Mutating a minibinder against a Flavobacteriaceae response regulator

The target was a response regulator from Flavobacteriaceae, or possibly just one domain of it.

Target sequence: MGKIAIIDDNLFFRKITFHLLKKTGVTEDNILMFENGKEAFEYIIKNIKNKNLLPELILLDLNMPIVTGWKFLSLFRIVNEKHNYNPQIYILTSSVDHKDISRAKSIHEVNGYLIKPIKTNDLNDLLKKSELKINVPE

Starting minibinder, 74 residues: MSERERRRRALLELLRSGAIALREYLERINDPNDPEGREDDIRIAEETFAELLELVVKEMEEEEGEDGEEEEEQ

Predicted structure:
């Protein structure tokens, strides 16, 4: 029953991820899409007192204008500590830079690092590892 | 720069970045060990790019004198 957030400034990759999630059985009503970290952060703050509206899984791109994925993670840590909100966070990005990969591994809040484009099988594996019951709002 | 010029540039950038992303996607899903999965992924990519193109065309038609407010009311 949890929501999934896609945070990616690239419309094509954001829509690809959306359609792949639907293919795995996630209902459209449980998918949130944001084109940058600022938009996503504002949504989370607005709804911080209603946990049912918050994503339990976040797919986060690193290379975004305005608020990068790295900046989002640093801001997010503060919110998590203050509000006891601890979603699963997977980086899903085009970056193959070893510095980015090493940096992501050092961040406790990050549960994984996946290279775009994600395939159906990769997403199914991710959902299994997240241990979330996603897709059916019943 | 005018608001129309900013919007037109944003739409062109959307097309450019979408086309680049499509090319990257197609290059990376070419896995000879999973041909069935590849066909579904290709179909989704084609549908997604078609959605992007449709959005851009709709927005460009609104610049040509249509009121964009009709979309917001829908």
């Amino acid at each position: 029953m949890g929501k999934i957030a896609i945070i990616d400034d690239n419309l094509f990759f954001r829509k690809i991820t959306f359609h792949l999630l639907k293919k795995t059985g996630v209902t459209e009503d449980n998918i949130l899409m944001f084109e940058n970290g600022k938009e996503a952060f504002e949504y989370i703050i607005k709804n911080i007192k209603n946990k049912n509206l918050l994503p339990e899984l976040i797919l986060l791109d690193l290379n975004m204008p305005i608020v990068t994925g790295w900046k989002f993670l640093s801001l997010f840590r503060i919110v998590n500590e203050k509000h006891n909100y601890n979603p699963q966070i997977y980086i899903l990005t085009s970056s193959v830079d070893h510095k980015d990969i090493s940096r992501a591994k050092s961040i406790h809040e990050v549960n994984g690092y996946l290279i775009k484009p994600i395939k159906t099988n990769d997403l199914n594996d991710l959902l299994k590892k997240s241990e979330l019951k996603i897709n059916v709002p019943e | 720069m005018s608001e129309r010029e900013r919007r037109r540039r944003a739409l062109l950038e959307l097309l450019r970045s979408g086309a680049i992303a499509l090319r990257e996607y197609l290059e990376r899903i070419n896995d000879p060990n999973d041909p069935e999965g590849r066909e579904d992924d290709i179909r989704i990519a084609e549908e997604t790019f078609a959605e992007l193109l449709e959005l851009v065309v709709k927005e460009m038609e609104e610049e040509e004198g249509e009121d964009g407010e009709e979309e917001e009311e829908q």

The site comprised a helical stretch with hydrophobic L11, F12, F13, I16 and L20 alongside polar K15, H19 and K23, plus nearby N10, S94 and the segment from K116 to T120. All structures and binding changes here came from computation, with nothing measured at the bench.

Each variant was built on the reference, the best design so far, and compared with it. Mutations always refer to the binder. The first reference was the starting design, which had no reliably predicted binding position.

For R28->K + P35->S, the predicted call was better. The binder now had a credible pose, with K28 in its first helix resting against target P117. S35, in a loop, made no consistent contact. Either mutation could have been responsible, and both were kept.

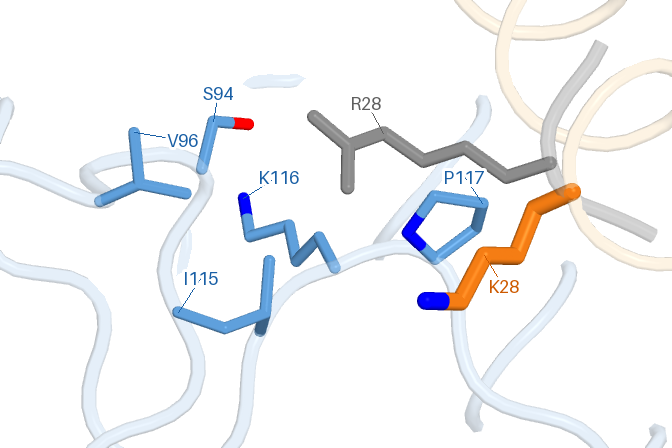
R28->K near target K116 and P117, with the old side chain in gray, the new one in orange and target residues in blue. In every panel, a dashed line is a polar contact in that particular model; the text counts only contacts that most of the models share.

From what the model said, I44->M + F49->K likely diminished binding. In the binder's second helix, I44 had leaned on target L20 and K23, while F49 grazed target F12. The variant had no dependable pose. Putting a charge beside an aromatic ring may have been costly, though the methionine could also have mattered. The reference stayed.

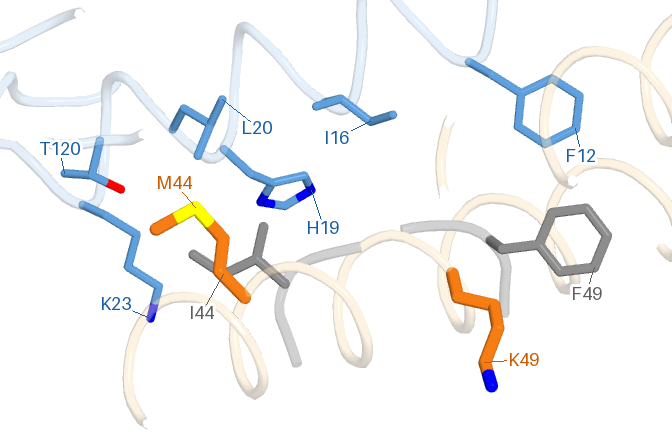
I44->M + F49->K, with target F12, I16, L20 and K23.

The computed effect of L22->S was favorable for binding. Both leucine and serine at this first-helix position lay against target F12, and binder I44 gained contact with target I16. The smaller side chain perhaps let the helices settle closer to the target. S22 was carried forward.

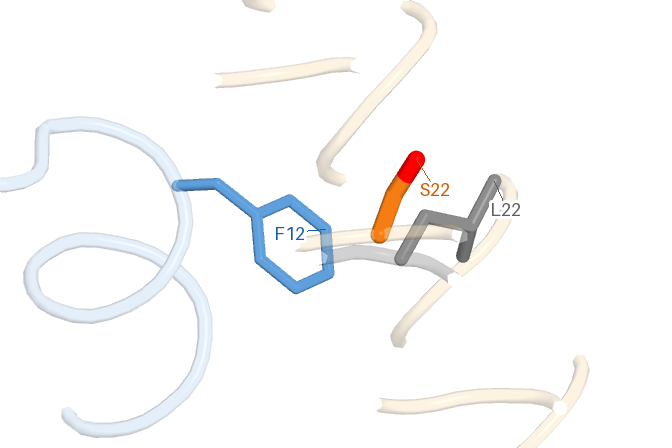
L22->S beside target F12.

D41->Y drew a worse prediction. In the second helix, D41 had touched target K119 and hydrogen-bonded to T120. Tyrosine instead met target I16, H19 and L20, and the pose shifted. Binder D40 traded its salt bridge with target K23 for contact with H19, I44 moved from target L20 and K23 to K15, and A45 reached target F12. The new contacts apparently did not repay the losses, and D41 stayed.

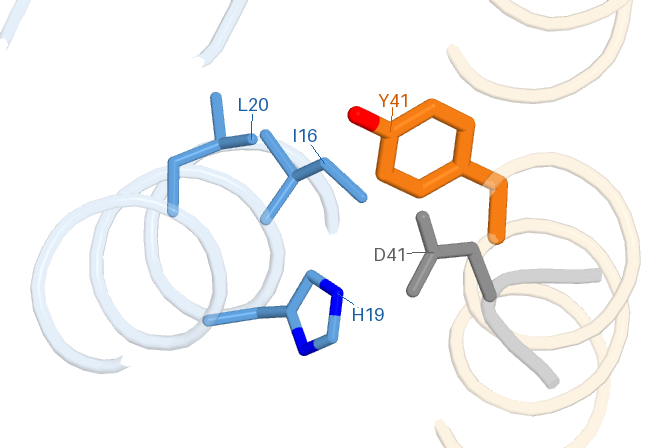
D41->Y with target I16, H19 and L20, the old binder laid onto the new pose.

According to the model, F49->L likely weakened binding. Phenylalanine had sat firmly against target F12, whereas leucine only brushed it. Leucine is also hydrophobic, so the ring's reach and flat face probably mattered. F49 was retained.

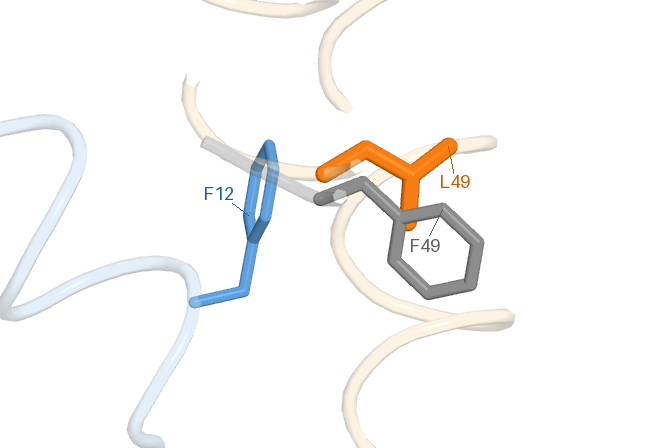
F49->L beside target F12.

The predicted effect of L14->T + D41->Y was unfavorable. L14, in the first helix, had made a hydrophobic contact with target L11, and D41 had bonded to target T120. With both replaced, no convincing pose remained. D41->Y had already fared worse alone, so the threonine's share was unclear. Neither was kept.

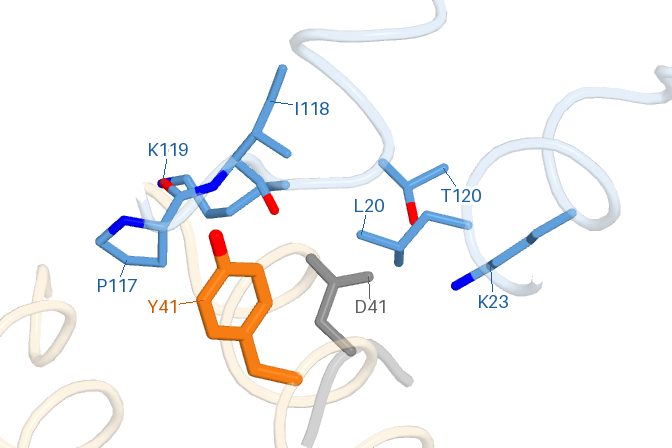
D41->Y near target K119 and T120, the variant laid onto the reference's pose.

I29->L + P32->M came out better in the prediction. At the end of the first helix, P32 had made no lasting contact, but methionine reached target P117 and K119. Position 29 kept K119 and let go of P117, and binder D34 lost its salt bridge to K119. A flexible, nonpolar methionine plausibly suited the proline ring and the lysine's carbon chain, although its contribution was not isolated. The pair entered the reference.

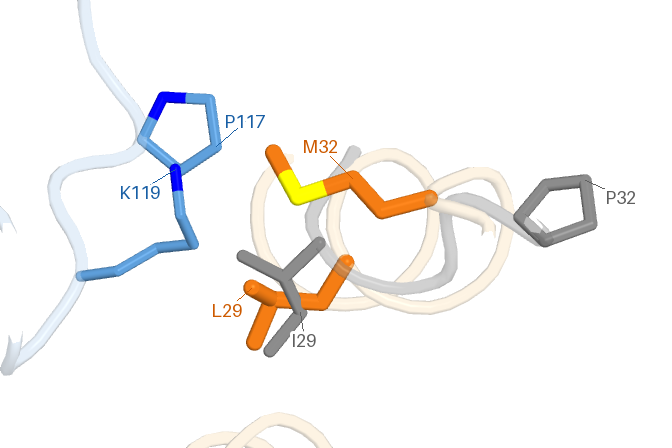
I29->L + P32->M, with target P117 and K119.

The model suggested that K28->A likely diminished binding by a wide margin. Lysine had lain against target P117, and with alanine the pose became uncertain. A single methyl group presumably could not replace the long side chain covering that ring. K28 stayed.

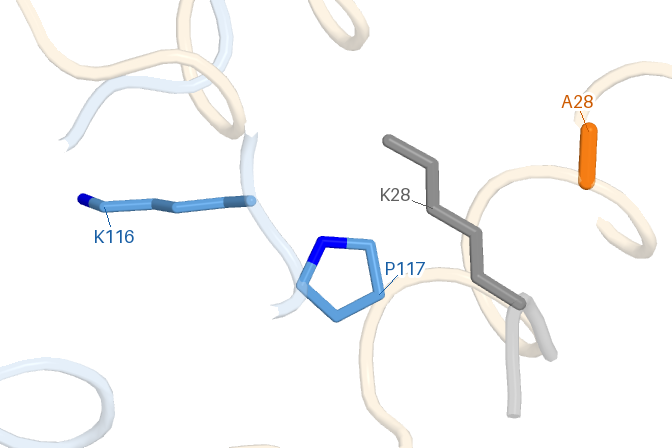
K28->A near target K116 and P117, the variant laid onto the reference's pose.

S17->N + R38->T had a favorable predicted effect. Position 17, in the first helix, kept its backbone hydrogen bond to target N10. In the second helix, R38 had had no regular partner, and threonine only skimmed target K119. These contacts did little to explain the gain, though removing a positive charge near a lysine may have helped. Both were adopted.

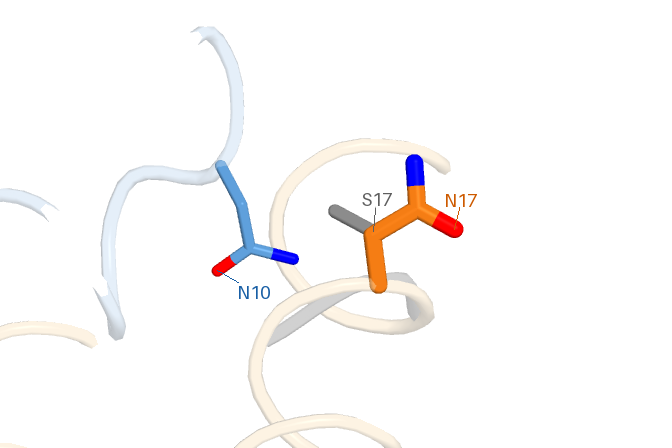
S17->N beside target N10.

For I44->L + E63->V, the computed verdict was better. Leucine kept isoleucine's contacts with target I16, H19 and L20 but dropped K23. Position 63, further along the second helix, had no stable contact either way. Binder L29 also lost target K119, and D40 lost its salt bridge to K23. The contacts left the improvement unexplained, but this variant became the reference.

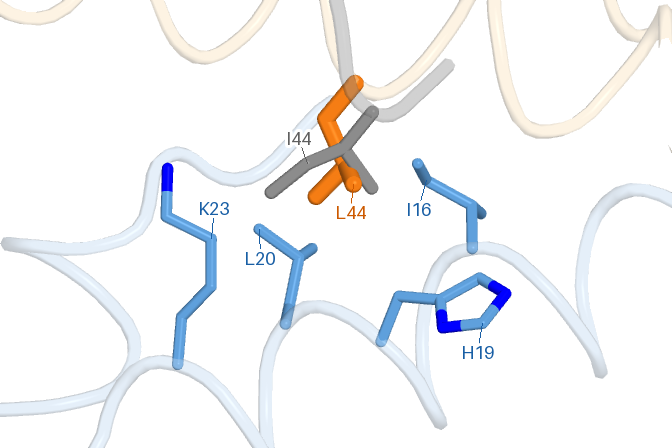
I44->L, with target I16, H19, L20 and K23.

Going by the model, D41->Y + E72->D likely reduced binding. Like aspartate, tyrosine touched target K119 and hydrogen-bonded to T120, including its backbone, and it added L20. Loop position 72 remained uninvolved. Binder E24 gained a hydrogen bond to target S94, and A45 met F12. However, binder Y25 lost its hydrogen bond to the target's I118 backbone, T48 lost target H19, and E51 lost its close contact with K15. The reference was unchanged.

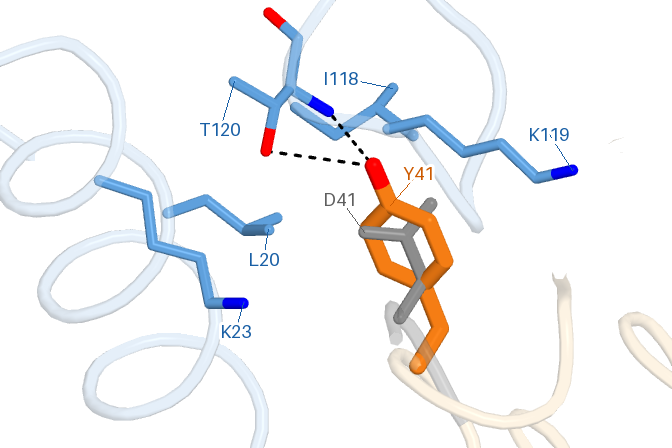
D41->Y, with target L20, K23, I118, K119 and T120.

The modelled effect of Y25->Q + K28->N was strongly unfavorable. Y25, in the first helix, had nestled among target F12, F13, I16 and P117 while bonding to the I118 backbone, and K28 had covered P117. The smaller, polar replacements left no trustworthy pose, probably because they offered too little nonpolar surface. Both were discarded.

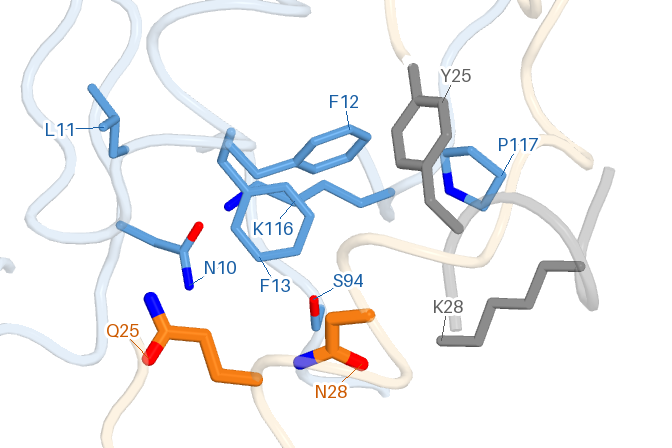
Y25->Q + K28->N near target F12, F13 and P117, the variant laid onto the reference's pose.

D41->Y, alone on this reference, was predicted to be worse. Tyrosine again preserved the contacts with target K119 and T120 and added L20, yet binder Y25 again lost its bond to the I118 backbone. That loss therefore did not require E72->D. The bulky ring seemed to disturb neighboring interactions, and it also removed a negative charge beside K119. D41 remained.

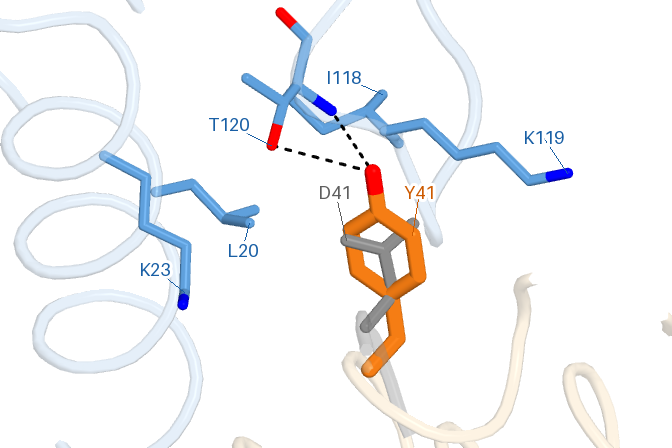
D41->Y on its own, with target L20, I118, K119 and T120.

From the model's results, G18->Y + Y25->W likely weakened binding greatly. G18, in the first helix, had lightly touched target N10 and F12, whereas tyrosine met L11. Tryptophan kept Y25's nonpolar partners and added target K116 and I118, but lost the backbone hydrogen bond. Binder L14, N17 and F49 also lost their respective interactions with target L11, N10 and F12. The added bulk may have pried the interface apart, and neither mutation was kept.

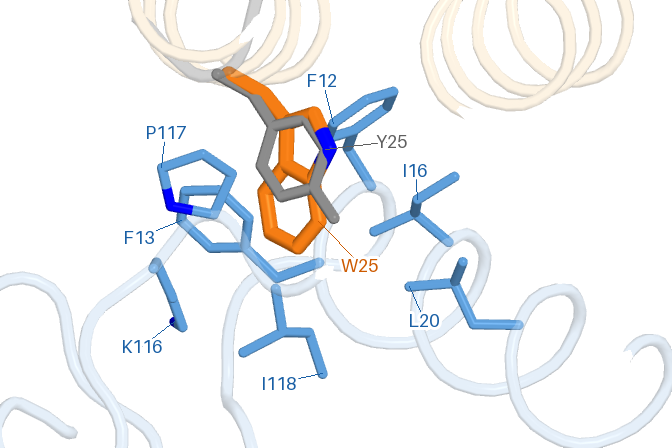
Y25->W, with target F12, F13, I16, K116, P117 and I118.

M32->I + L52->Q had a sharply unfavorable computed effect. M32 had spanned target P117 and K119, while L52, in the second helix, had covered target L11 and F12. No clear pose survived. The shorter, branched isoleucine or the polar glutamine could each have spoiled a nonpolar contact. The reference stood.

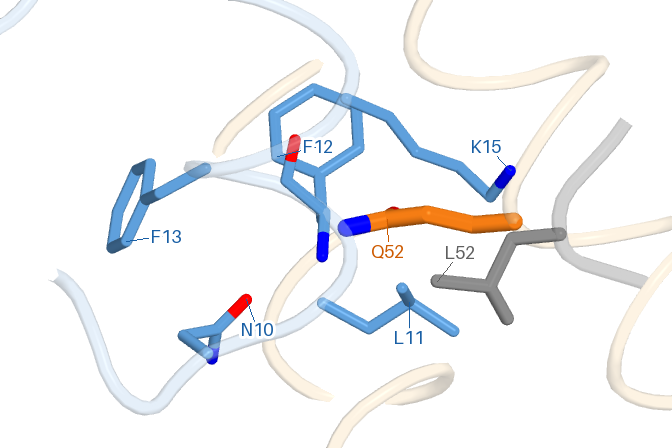
L52->Q near target L11 and F12, the variant laid onto the reference's pose.

For A45->H + F49->Y, the predicted call was far worse. In the second helix, A45 had just reached target F12 and I16, and F49 had rested on F12. The variant could not be placed with confidence. Histidine may have crowded the space, or the added hydroxyl may have suited the hydrophobic patch poorly. Both were dropped.

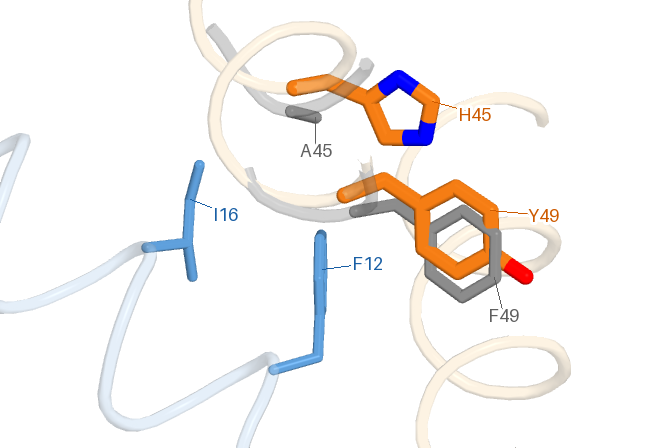
A45->H + F49->Y, with target F12 and I16.

The best design overall was thus the reference set by I44->L + E63->V. It had a confidently modelled interface and was predicted to bind far better than the start. It carried S17->N + L22->S + R28->K + I29->L + P32->M + P35->S + R38->T + I44->L + E63->V.

Final sequence: MSERERRRRALLELLRNGAIASREYLEKLNDMNDSEGTEDDIRLAEETFAELLELVVKEMEEVEGEDGEEEEEQ

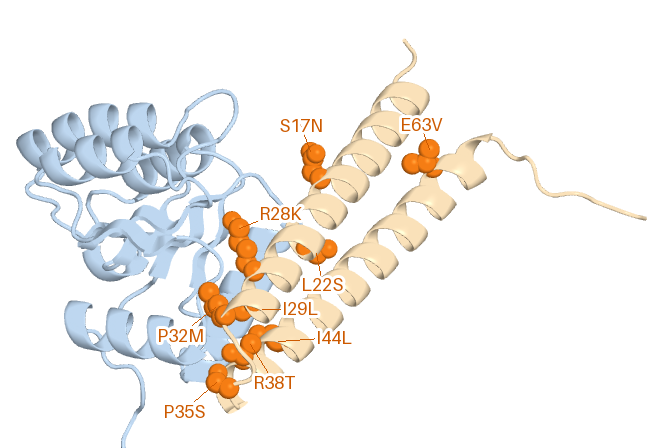
The final complex, with the target in pale blue, the binder in pale orange and side chains that differ from the start as orange spheres.

For this target, the predictions favored a close-fitting hydrophobic cover around F12. On the binder, that meant tyrosine at 25, reaching target F12, F13, I16 and P117 and bonding to the I118 backbone, and phenylalanine at 49, flanked by small A21 and S22. Binder L14 and L52 covered target L11, while L44 and T48 lay along the face bearing I16 and H19. Target P117 was best served by side chains with ample nonpolar length, here K28, L29 and M32.

At the edges, the best design used polar contacts: compact, acidic D41 with target K119 and T120, E51 with a salt bridge to target K15 and a hydrogen bond to H19, and a backbone bond from N17 to target N10. Single mutations argued against tyrosine at 41, alanine at 28 and leucine at 49. Less certainly, since they came in pairs, the predictions also discouraged extra bulk at 18, 25 and 45, and more polar replacements at 25, 49 and 52.